# Shaping a minibinder against a Tlde1 domain-containing protein

The target is a Tlde1 domain-containing protein from an unclassified Hyphomicrobiales bacterium. Its site consists mostly of loops, with aromatic, methionine and charged side chains.

Target sequence, possibly one domain of the protein: MGGEQLASLPPPGQPGPTEPPAASRPEVTDVPLPGPGDKYAVYDIKGGKVYMPSGEKLEAHSGYGEGFDNIAYVNKRMIGPTPPNTYTLTMRERLFHGVEALRMKPTADAKMFGRDGFLTHSYLMGERGDSNGCISFKEYDKFLAAYKRGEVTRIIVVAQLANPPEPENPLLAWLSGKPK

Starting binder, 67 residues: QSKAFLDRLHREAMEVAQRMDARQQERLRRQGPGPPRDDPNYYNPNGGLTQTAIMDRAFERVLRRHQ

Co-folded model of the target and the binder:
Amino acid sequence: MGGEQLASLPPPGQPGPTEPPAASRPEVTDVPLPGPGDKYAVYDIKGGKVYMPSGEKLEAHSGYGEGFDNIAYVNKRMIGPTPPNTYTLTMRERLFHGVEALRMKPTADAKMFGRDGFLTHSYLMGERGDSNGCISFKEYDKFLAAYKRGEVTRIIVVAQLANPPEPENPLLAWLSGKPK
Amino acid sequence: QSKAFLDRLHREAMEVAQRMDARQQERLRRQGPGPPRDDPNYYNPNGGLTQTAIMDRAFERVLRRHQ
């Protein structure tokens, strides 16, 4: 793999060549969560959540076995989660394993690692929601309905949101008896 | 029962799909990309099958073994 190591020697005169954000920047981003007028959803791989313009949070996952929800495997075909990127959504002409899956077409120039053919669909491989890298939803009917109503036309995939909401103290929330 | 059976079929299909994909990747490595093909649901720009198309074929193969 000689081409993969072309950047091991930095060009002269560049500041901080061994730490460029483009090469090693983590996938944690400060992507704004959608509001009611937006037409995009945000999928947080580490969080296992898709944030909808309605304000709903839908449980979703991607990746298989060791690659389940694990961005470290993003370069492993059939194993890793969905590569972080922006994707437009279109309806497939045919069902995918009995499901009305949506095709995800990457539109940003982020790395795809030679991986392709990503879809959104319901859980197909057990109750955990493993996939070969497609976004697998626990309640897919909600996501699909939003798409069909025209509420979502894109999905932005990130490895991890910078500031997901957290309760002040999870133990105190548990003790107070609040449902999740 | 039919959900558990389908879950098992899909896991079997994943194993088949991984073997099919490995063979395709080896062929592409040796021979390089093929000509562009129609239907982006099934073909990459390099003429190879998408991961989803491989899964479809793998699942059909596994399903036939159980008929």
């Amino acid at each position: 793999m000689g081409g993969e190591q072309l950047a091991s020697l930095p060009p002269p005169g560049q500041p901080g060549p061994t730490e460029p954000p483009a090469a090693s920047r983590p996938e944690v981003t400060d992507v704004p969560l959608p509001g009611p007028g937006d037409k995009y959803a945000v999928y947080d791989i580490k969080g296992g959540k898709v944030y909808m313009p309605s304000g709903e949070k839908l449980e979703a996952h991607s990746g298989y076995g060791e690659g389940f929800d694990n961005i470290a495997y993003v370069n492993k075909r059939m194993i890793g989660p969905t590569p972080p990127n922006t994707y437009t959504l279109t309806m497939r002409e045919r069902l995918f394993h009995g499901v009305e899956a949506l095709r995800m077409k990457p539109t940003a120039d982020a790395k795809m690692f030679g991986r392709d053919g990503f879809l959104t669909h319901s859980y197909l491989m057990g109750e955990r929601g493993d996939s070969n890298g497609c976004i697998s939803f626990k309640e897919y009917d909600k996501f699909l309905a939003a798409y069909k109503r025209g509420e979502v036309t894109r999905i932005i995939v990130v490895a991890q949101l910078a500031n997901p909401p957290e309760p002040e103290n999870p133990l105190l929330a548990w003790l107070s008896g609040k449902p999740k | 029962q039919s959900k558990a059976f389908l879950d098992r079929l899909h896991r079997e299909a994943m194993e088949v799909a991984q073997r099919m994909d490995a063979r395709q990747q080896e062929r592409l490595r040796r021979q390089g990309p093929g000509p562009p093909r129609d239907d982006p649901n099934y073909y990459n720009p390099n003429g190879g099958l998408t991961q989803t198309a491989i899964m479809d074929r793998a699942f059909e193969r596994v399903l036939r073994r159980h008929q």

The binder meets the target through two helices and the loop between them. All structures and outcomes here are computed, not measured in a laboratory.

## Trial 1

Problem: How does G48L/M55F affect the starting design?

Solution: It comes out ahead in the prediction and becomes the current lead. On binder helix 2, Met55 only grazes the target, whereas Phe55 rests against the target's Phe96, His97 and Met125. A ring plausibly suits this aromatic, greasy patch. Loop position 48 has no steady contact before or after, though its effect is not tested separately.

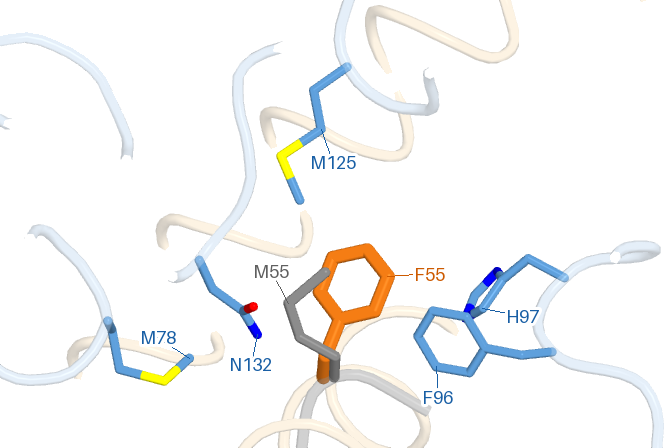
M55F beside target Phe96, His97 and Met125, with the old side chain gray, the new one orange and the target blue. These views use one predicted model apiece and draw its polar contacts as dashes; the text follows the consensus of the predictions, so the two can differ.

## Trial 2

Problem: What does R11Y/D21W/Q25W do on helix 1?

Solution: The variant falls far behind. Tyr11 touches target Tyr64 and Met125 but lacks Arg11's hydrogen bond to the Met125 backbone. Trp21 gives up a salt bridge to target Arg77, which Trp25 scarcely reaches. The binder shifts, suggesting that bulk replaces these polar links poorly.

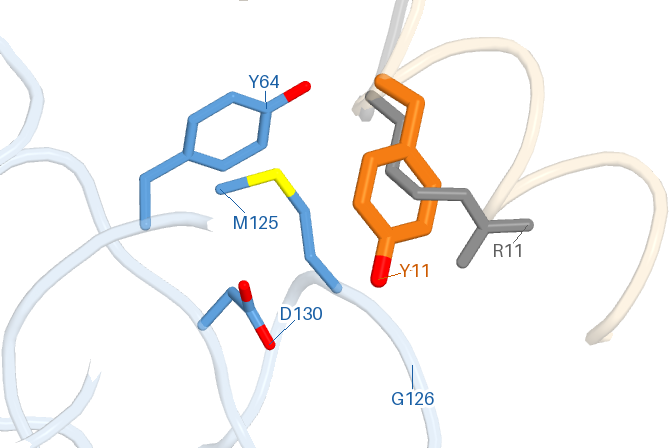
R11Y near target Tyr64, Met125 and Gly126.

## Trial 3

Problem: How does T50V/Q51E fare at the start of helix 2?

Solution: The prediction puts it ahead, and both changes are kept. Glu51 trades Gln51's hydrogen bond to target Asn132 for salt bridges to Arg77 and Arg115 and a hydrogen bond to the Met78 backbone. Charge pairing probably helps, although Val50 also adds target Asp116 to Thr50's contact with Gly117.

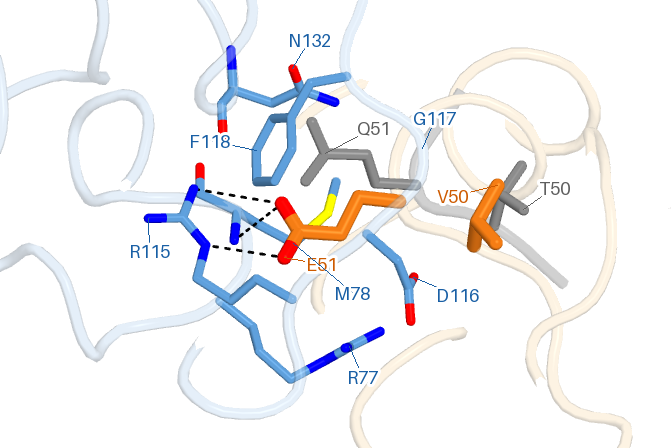
T50V/Q51E with target Arg77, Met78, Arg115, Asp116 and Gly117.

## Trial 4

Problem: What follows from E51F/D56R on helix 2?

Solution: It lands far behind, with no reliably predicted binding arrangement. In the current lead, Glu51 pairs with target arginines and Asp56 hydrogen-bonds to target His97. Removing both acids may leave this arginine-rich surface poorly matched.

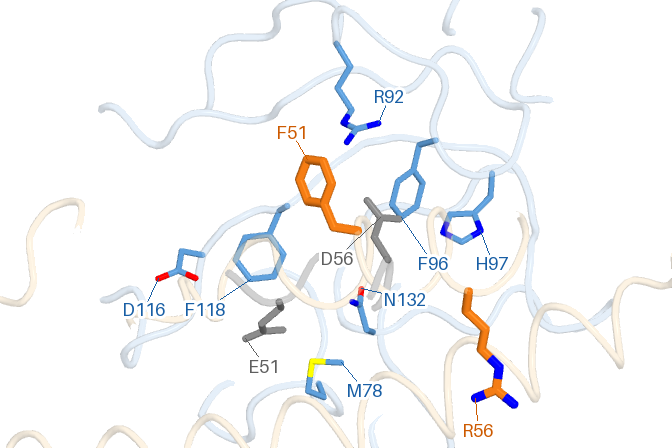
E51F/D56R laid onto the earlier pose, near target Met78, Arg92, Phe96 and His97.

## Trial 5

Problem: How does D21E/F55Y/D56E compare?

Solution: This design trails by a wide margin. Glu21 keeps the salt bridge to target Arg77, but Tyr55 loses target Phe96, and Glu56 swaps the His97 hydrogen bond for a salt bridge to Arg92. Binder His10 also loses its bond to His97, so the fit there seems sensitive to small differences.

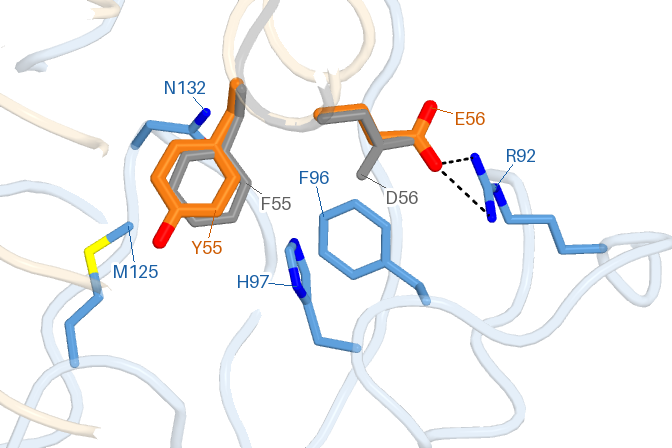
F55Y/D56E beside target Arg92, Phe96, His97 and Met125.

## Trial 6

Problem: Where does D7S/R11Y leave the design?

Solution: It ends up far behind, and the binder cannot be placed with confidence. Asp7 and Arg11 ordinarily hydrogen-bond to the target backbone at Gly126 and Met125, respectively. Replacing both may unfasten this end of helix 1.

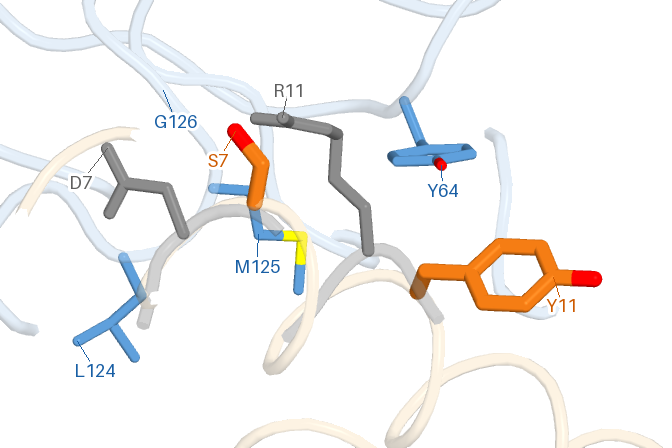
D7S/R11Y laid onto the earlier pose, near target Tyr64, Met125 and Gly126.

## Trial 7

Problem: What is the effect of L49R/E51D?

Solution: The prediction ranks it far behind. Asp51 keeps the negative charge but touches only target Gly117, losing both of Glu51's salt bridges, so reach may matter as well as charge. In the loop, Leu49 brushes target Arg77, while Arg49 finds no steady partner.

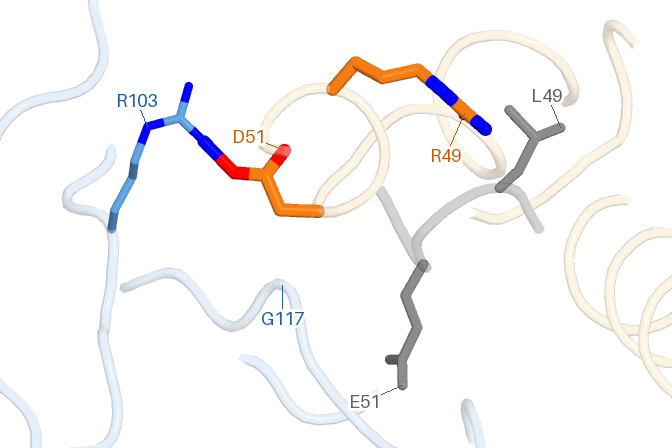
L49R/E51D near target Arg103 and Gly117, with the old binder laid onto the new pose.

## Trial 8

Problem: What happens with K3R/D7P, early in helix 1?

Solution: A large setback results. Lys3 only skims target Tyr123, and Arg3 holds nothing steadily. Pro7 loses Asp7's contacts with target Met125 and Gly126, and proline, lacking a backbone NH, may also disturb the helix.

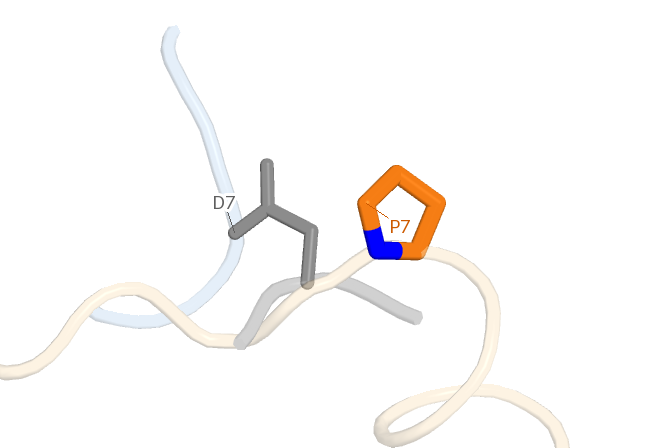
D7P, with the old binder laid onto the new pose and no target residue close enough to draw.

## Trial 9

Problem: How does Y42A/F55D perform?

Solution: It drops far behind, without a dependable model of the complex. Loop residue Tyr42 has only a glancing contact with target Arg92 to lose. The likelier cause is a charge replacing Phe55's ring against target Phe96, His97 and Met125.

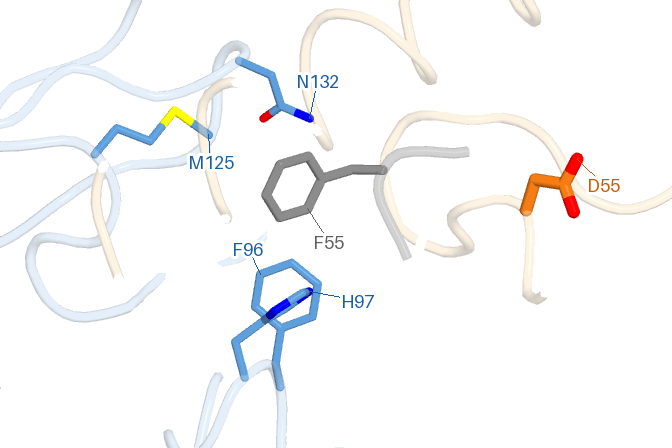
F55D laid onto the earlier pose, beside target Phe96, His97 and Met125.

## Trial 10

Problem: What does M14W/F55I, one change in each helix, produce?

Solution: The pair comes out far behind. Met14 nestles among target Tyr64, Met78, Met125 and Asn132, whereas Trp14 keeps only Tyr64 and adds Ile79. Ile55 leaves Phe55's partners for target Met78 and Asn132. Both are hydrophobic, which suggests that shape matters too.

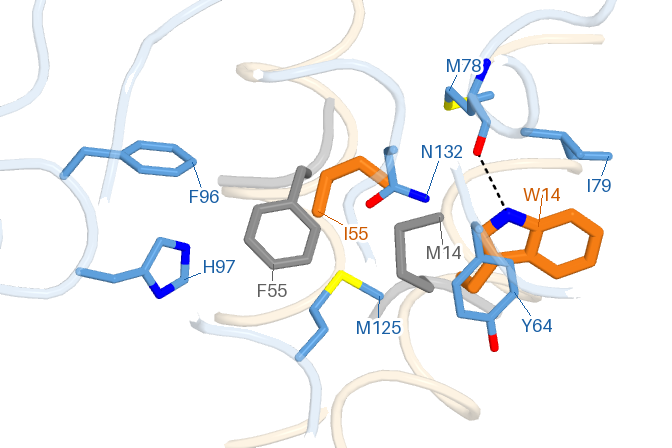
M14W/F55I among target Tyr64, Met78, Ile79, Phe96, Met125 and Asn132.

## Trial 11

Problem: How does R11L/N44S/F59S turn out?

Solution: It finishes far behind, with the binder's placement uncertain. The changes remove side chains that hold three separate target spots: Arg11 at the Met125 backbone, Asn44 at Asp116 and Phe59 at His97. Their individual costs cannot be separated.

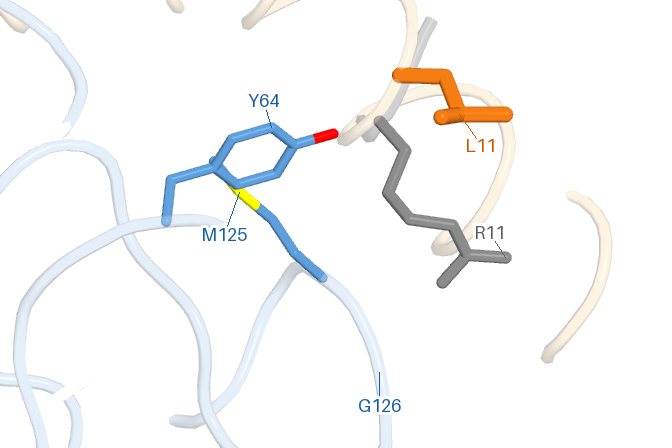
R11L laid onto the earlier pose, near target Tyr64, Met125 and Gly126.

## Trial 12

Problem: What comes of D7S/M14Y on helix 1?

Solution: The current lead stays far ahead of it. Tyr14 retains Met14's partners and adds a hydrogen bond to the backbone of target Met78. Ser7, however, loses Asp7's bond to target Gly126 and hardly reaches that loop, which may outweigh the gain.

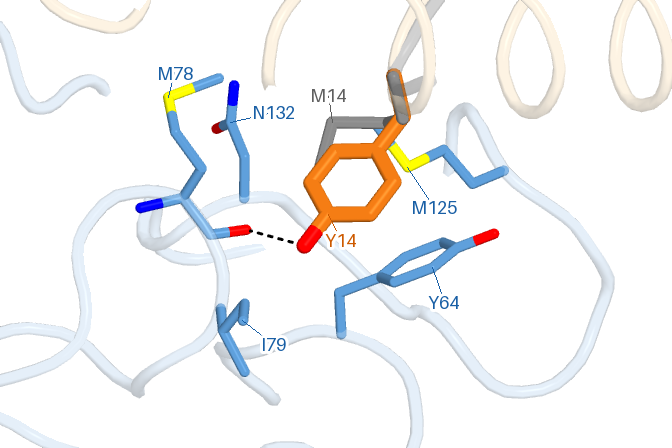
M14Y among target Tyr64, Met78, Met125 and Asn132.

## Trial 13

Problem: How does N46D/T52D/I54L measure up?

Solution: It moves ahead in the prediction, and all three changes enter the current lead. On helix 2, Asp52 keeps Thr52's packing against target Phe96 and Leu119 while adding salt bridges to Arg92 and Arg103. Ile54 only brushes target Arg77, but Leu54 settles against Met78. Loop position 46 remains without steady contact. Charge pairing and nonpolar packing may both contribute.

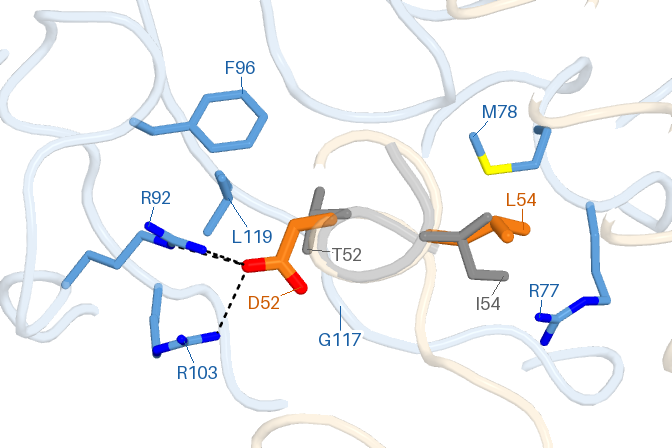
T52D/I54L with target Met78, Arg92, Phe96, Arg103 and Leu119.

## Trial 14

Problem: What does R11I/V50R/F55Y bring?

Solution: It comes out behind. Arg50 adds a salt bridge to target Asp116, and Tyr55 keeps Phe55's partners this time. Yet Ile11 loses the bond to the target's Met125 backbone, and binder His10 loses its bonds to His97 and Leu124. A loosened helix 1 may explain the result.

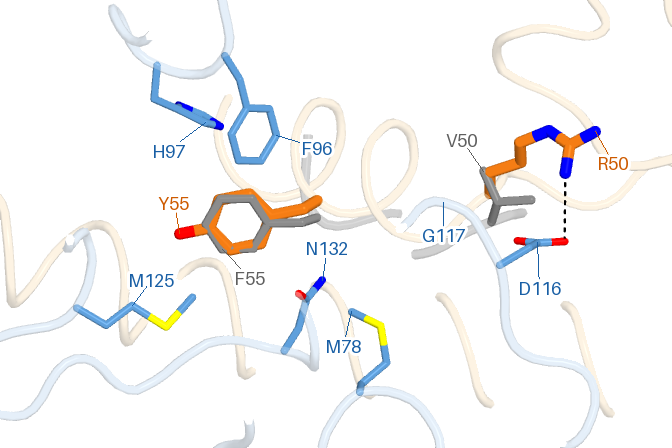
V50R/F55Y near target Phe96, His97, Asp116 and Met125.

## Trial 15

Problem: How does F55M/D56Q fare on helix 2?

Solution: The prediction leaves it far behind. Of Phe55's target partners, Met55 keeps only Met125. Neutral Gln56 loses the Arg92 salt bridge that Asp56 now makes, along with the His97 hydrogen bond. Both losses probably weaken the hold around target Phe96.

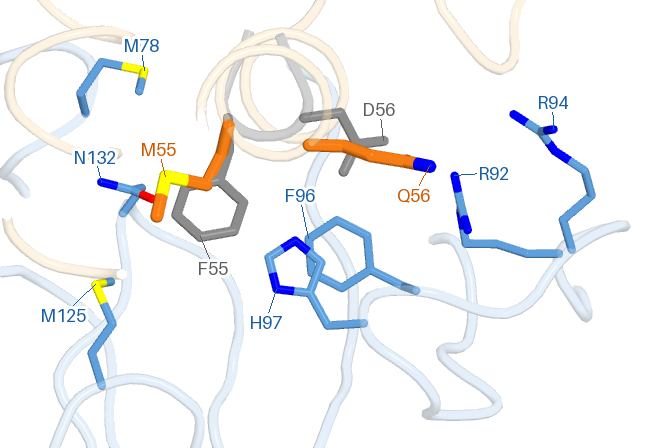
F55M/D56Q beside target Arg92, Phe96, His97 and Met125.

## Trial 16

Problem: What is the outcome of E15L/Y42D?

Solution: It slips behind the current lead. On helix 1, Leu15 cannot make Glu15's hydrogen bond to target Tyr64, a possible cause. Loop position 42 has no steady contact either way, so contacts leave its role unexplained.

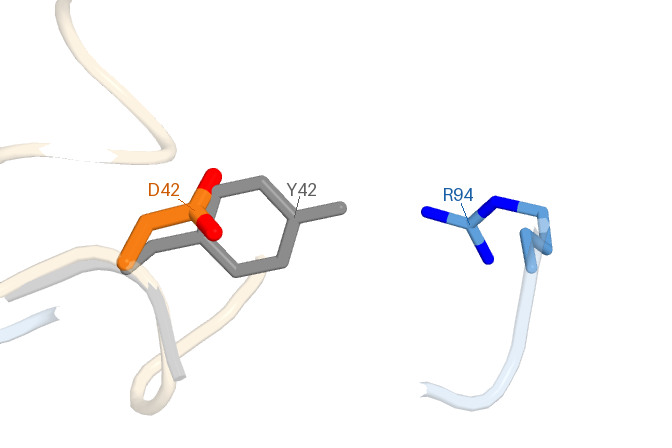
Y42D near target Arg94.

## What the target wants

The best design comes from trial 13 and carries N46D/G48L/T50V/Q51E/T52D/I54L/M55F. It is far ahead of the start in the prediction, with a confidently modelled interface.

Final sequence: QSKAFLDRLHREAMEVAQRMDARQQERLRRQGPGPPRDDPNYYNPDGLLVEDALFDRAFERVLRRHQ

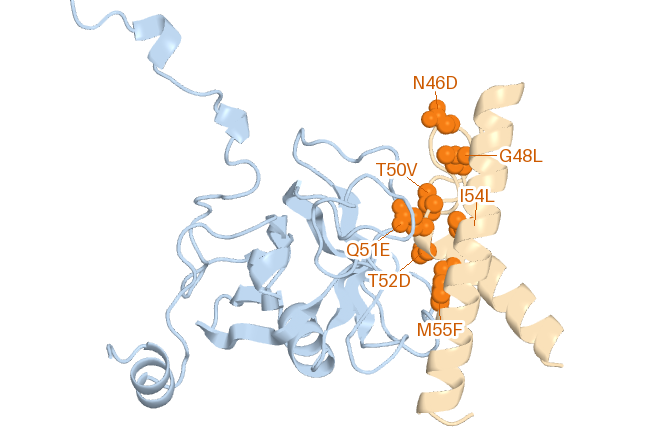
The final complex, with the target pale blue, the binder pale orange and side chains that differ from the start as orange spheres.

Because changes came in groups, preferences at single positions are inferences. The predictions favor acids facing the target's arginines: binder Asp21 at Arg77, Glu51 at Arg115, Asp52 at Arg92 and Arg103, and Asp56 at Arg92 and His97. They favor nonpolar side chains alongside, with Phe55 against target Phe96, His97 and Met125, Phe59 on His97, Leu54 on Met78, and Met14 among Tyr64, Met78 and Met125.

On helix 1, they favor keeping the hydrogen bonds from Asp7, His10 and Arg11 to the target backbone from Leu124 to Gly126, and from Glu15 to Tyr64. Avoid trading those bonds for hydrophobic bulk, placing proline in this helix, shortening Glu51, removing the acids or replacing Phe55. Even chemically similar substitutions appear in designs that fall far behind in the prediction.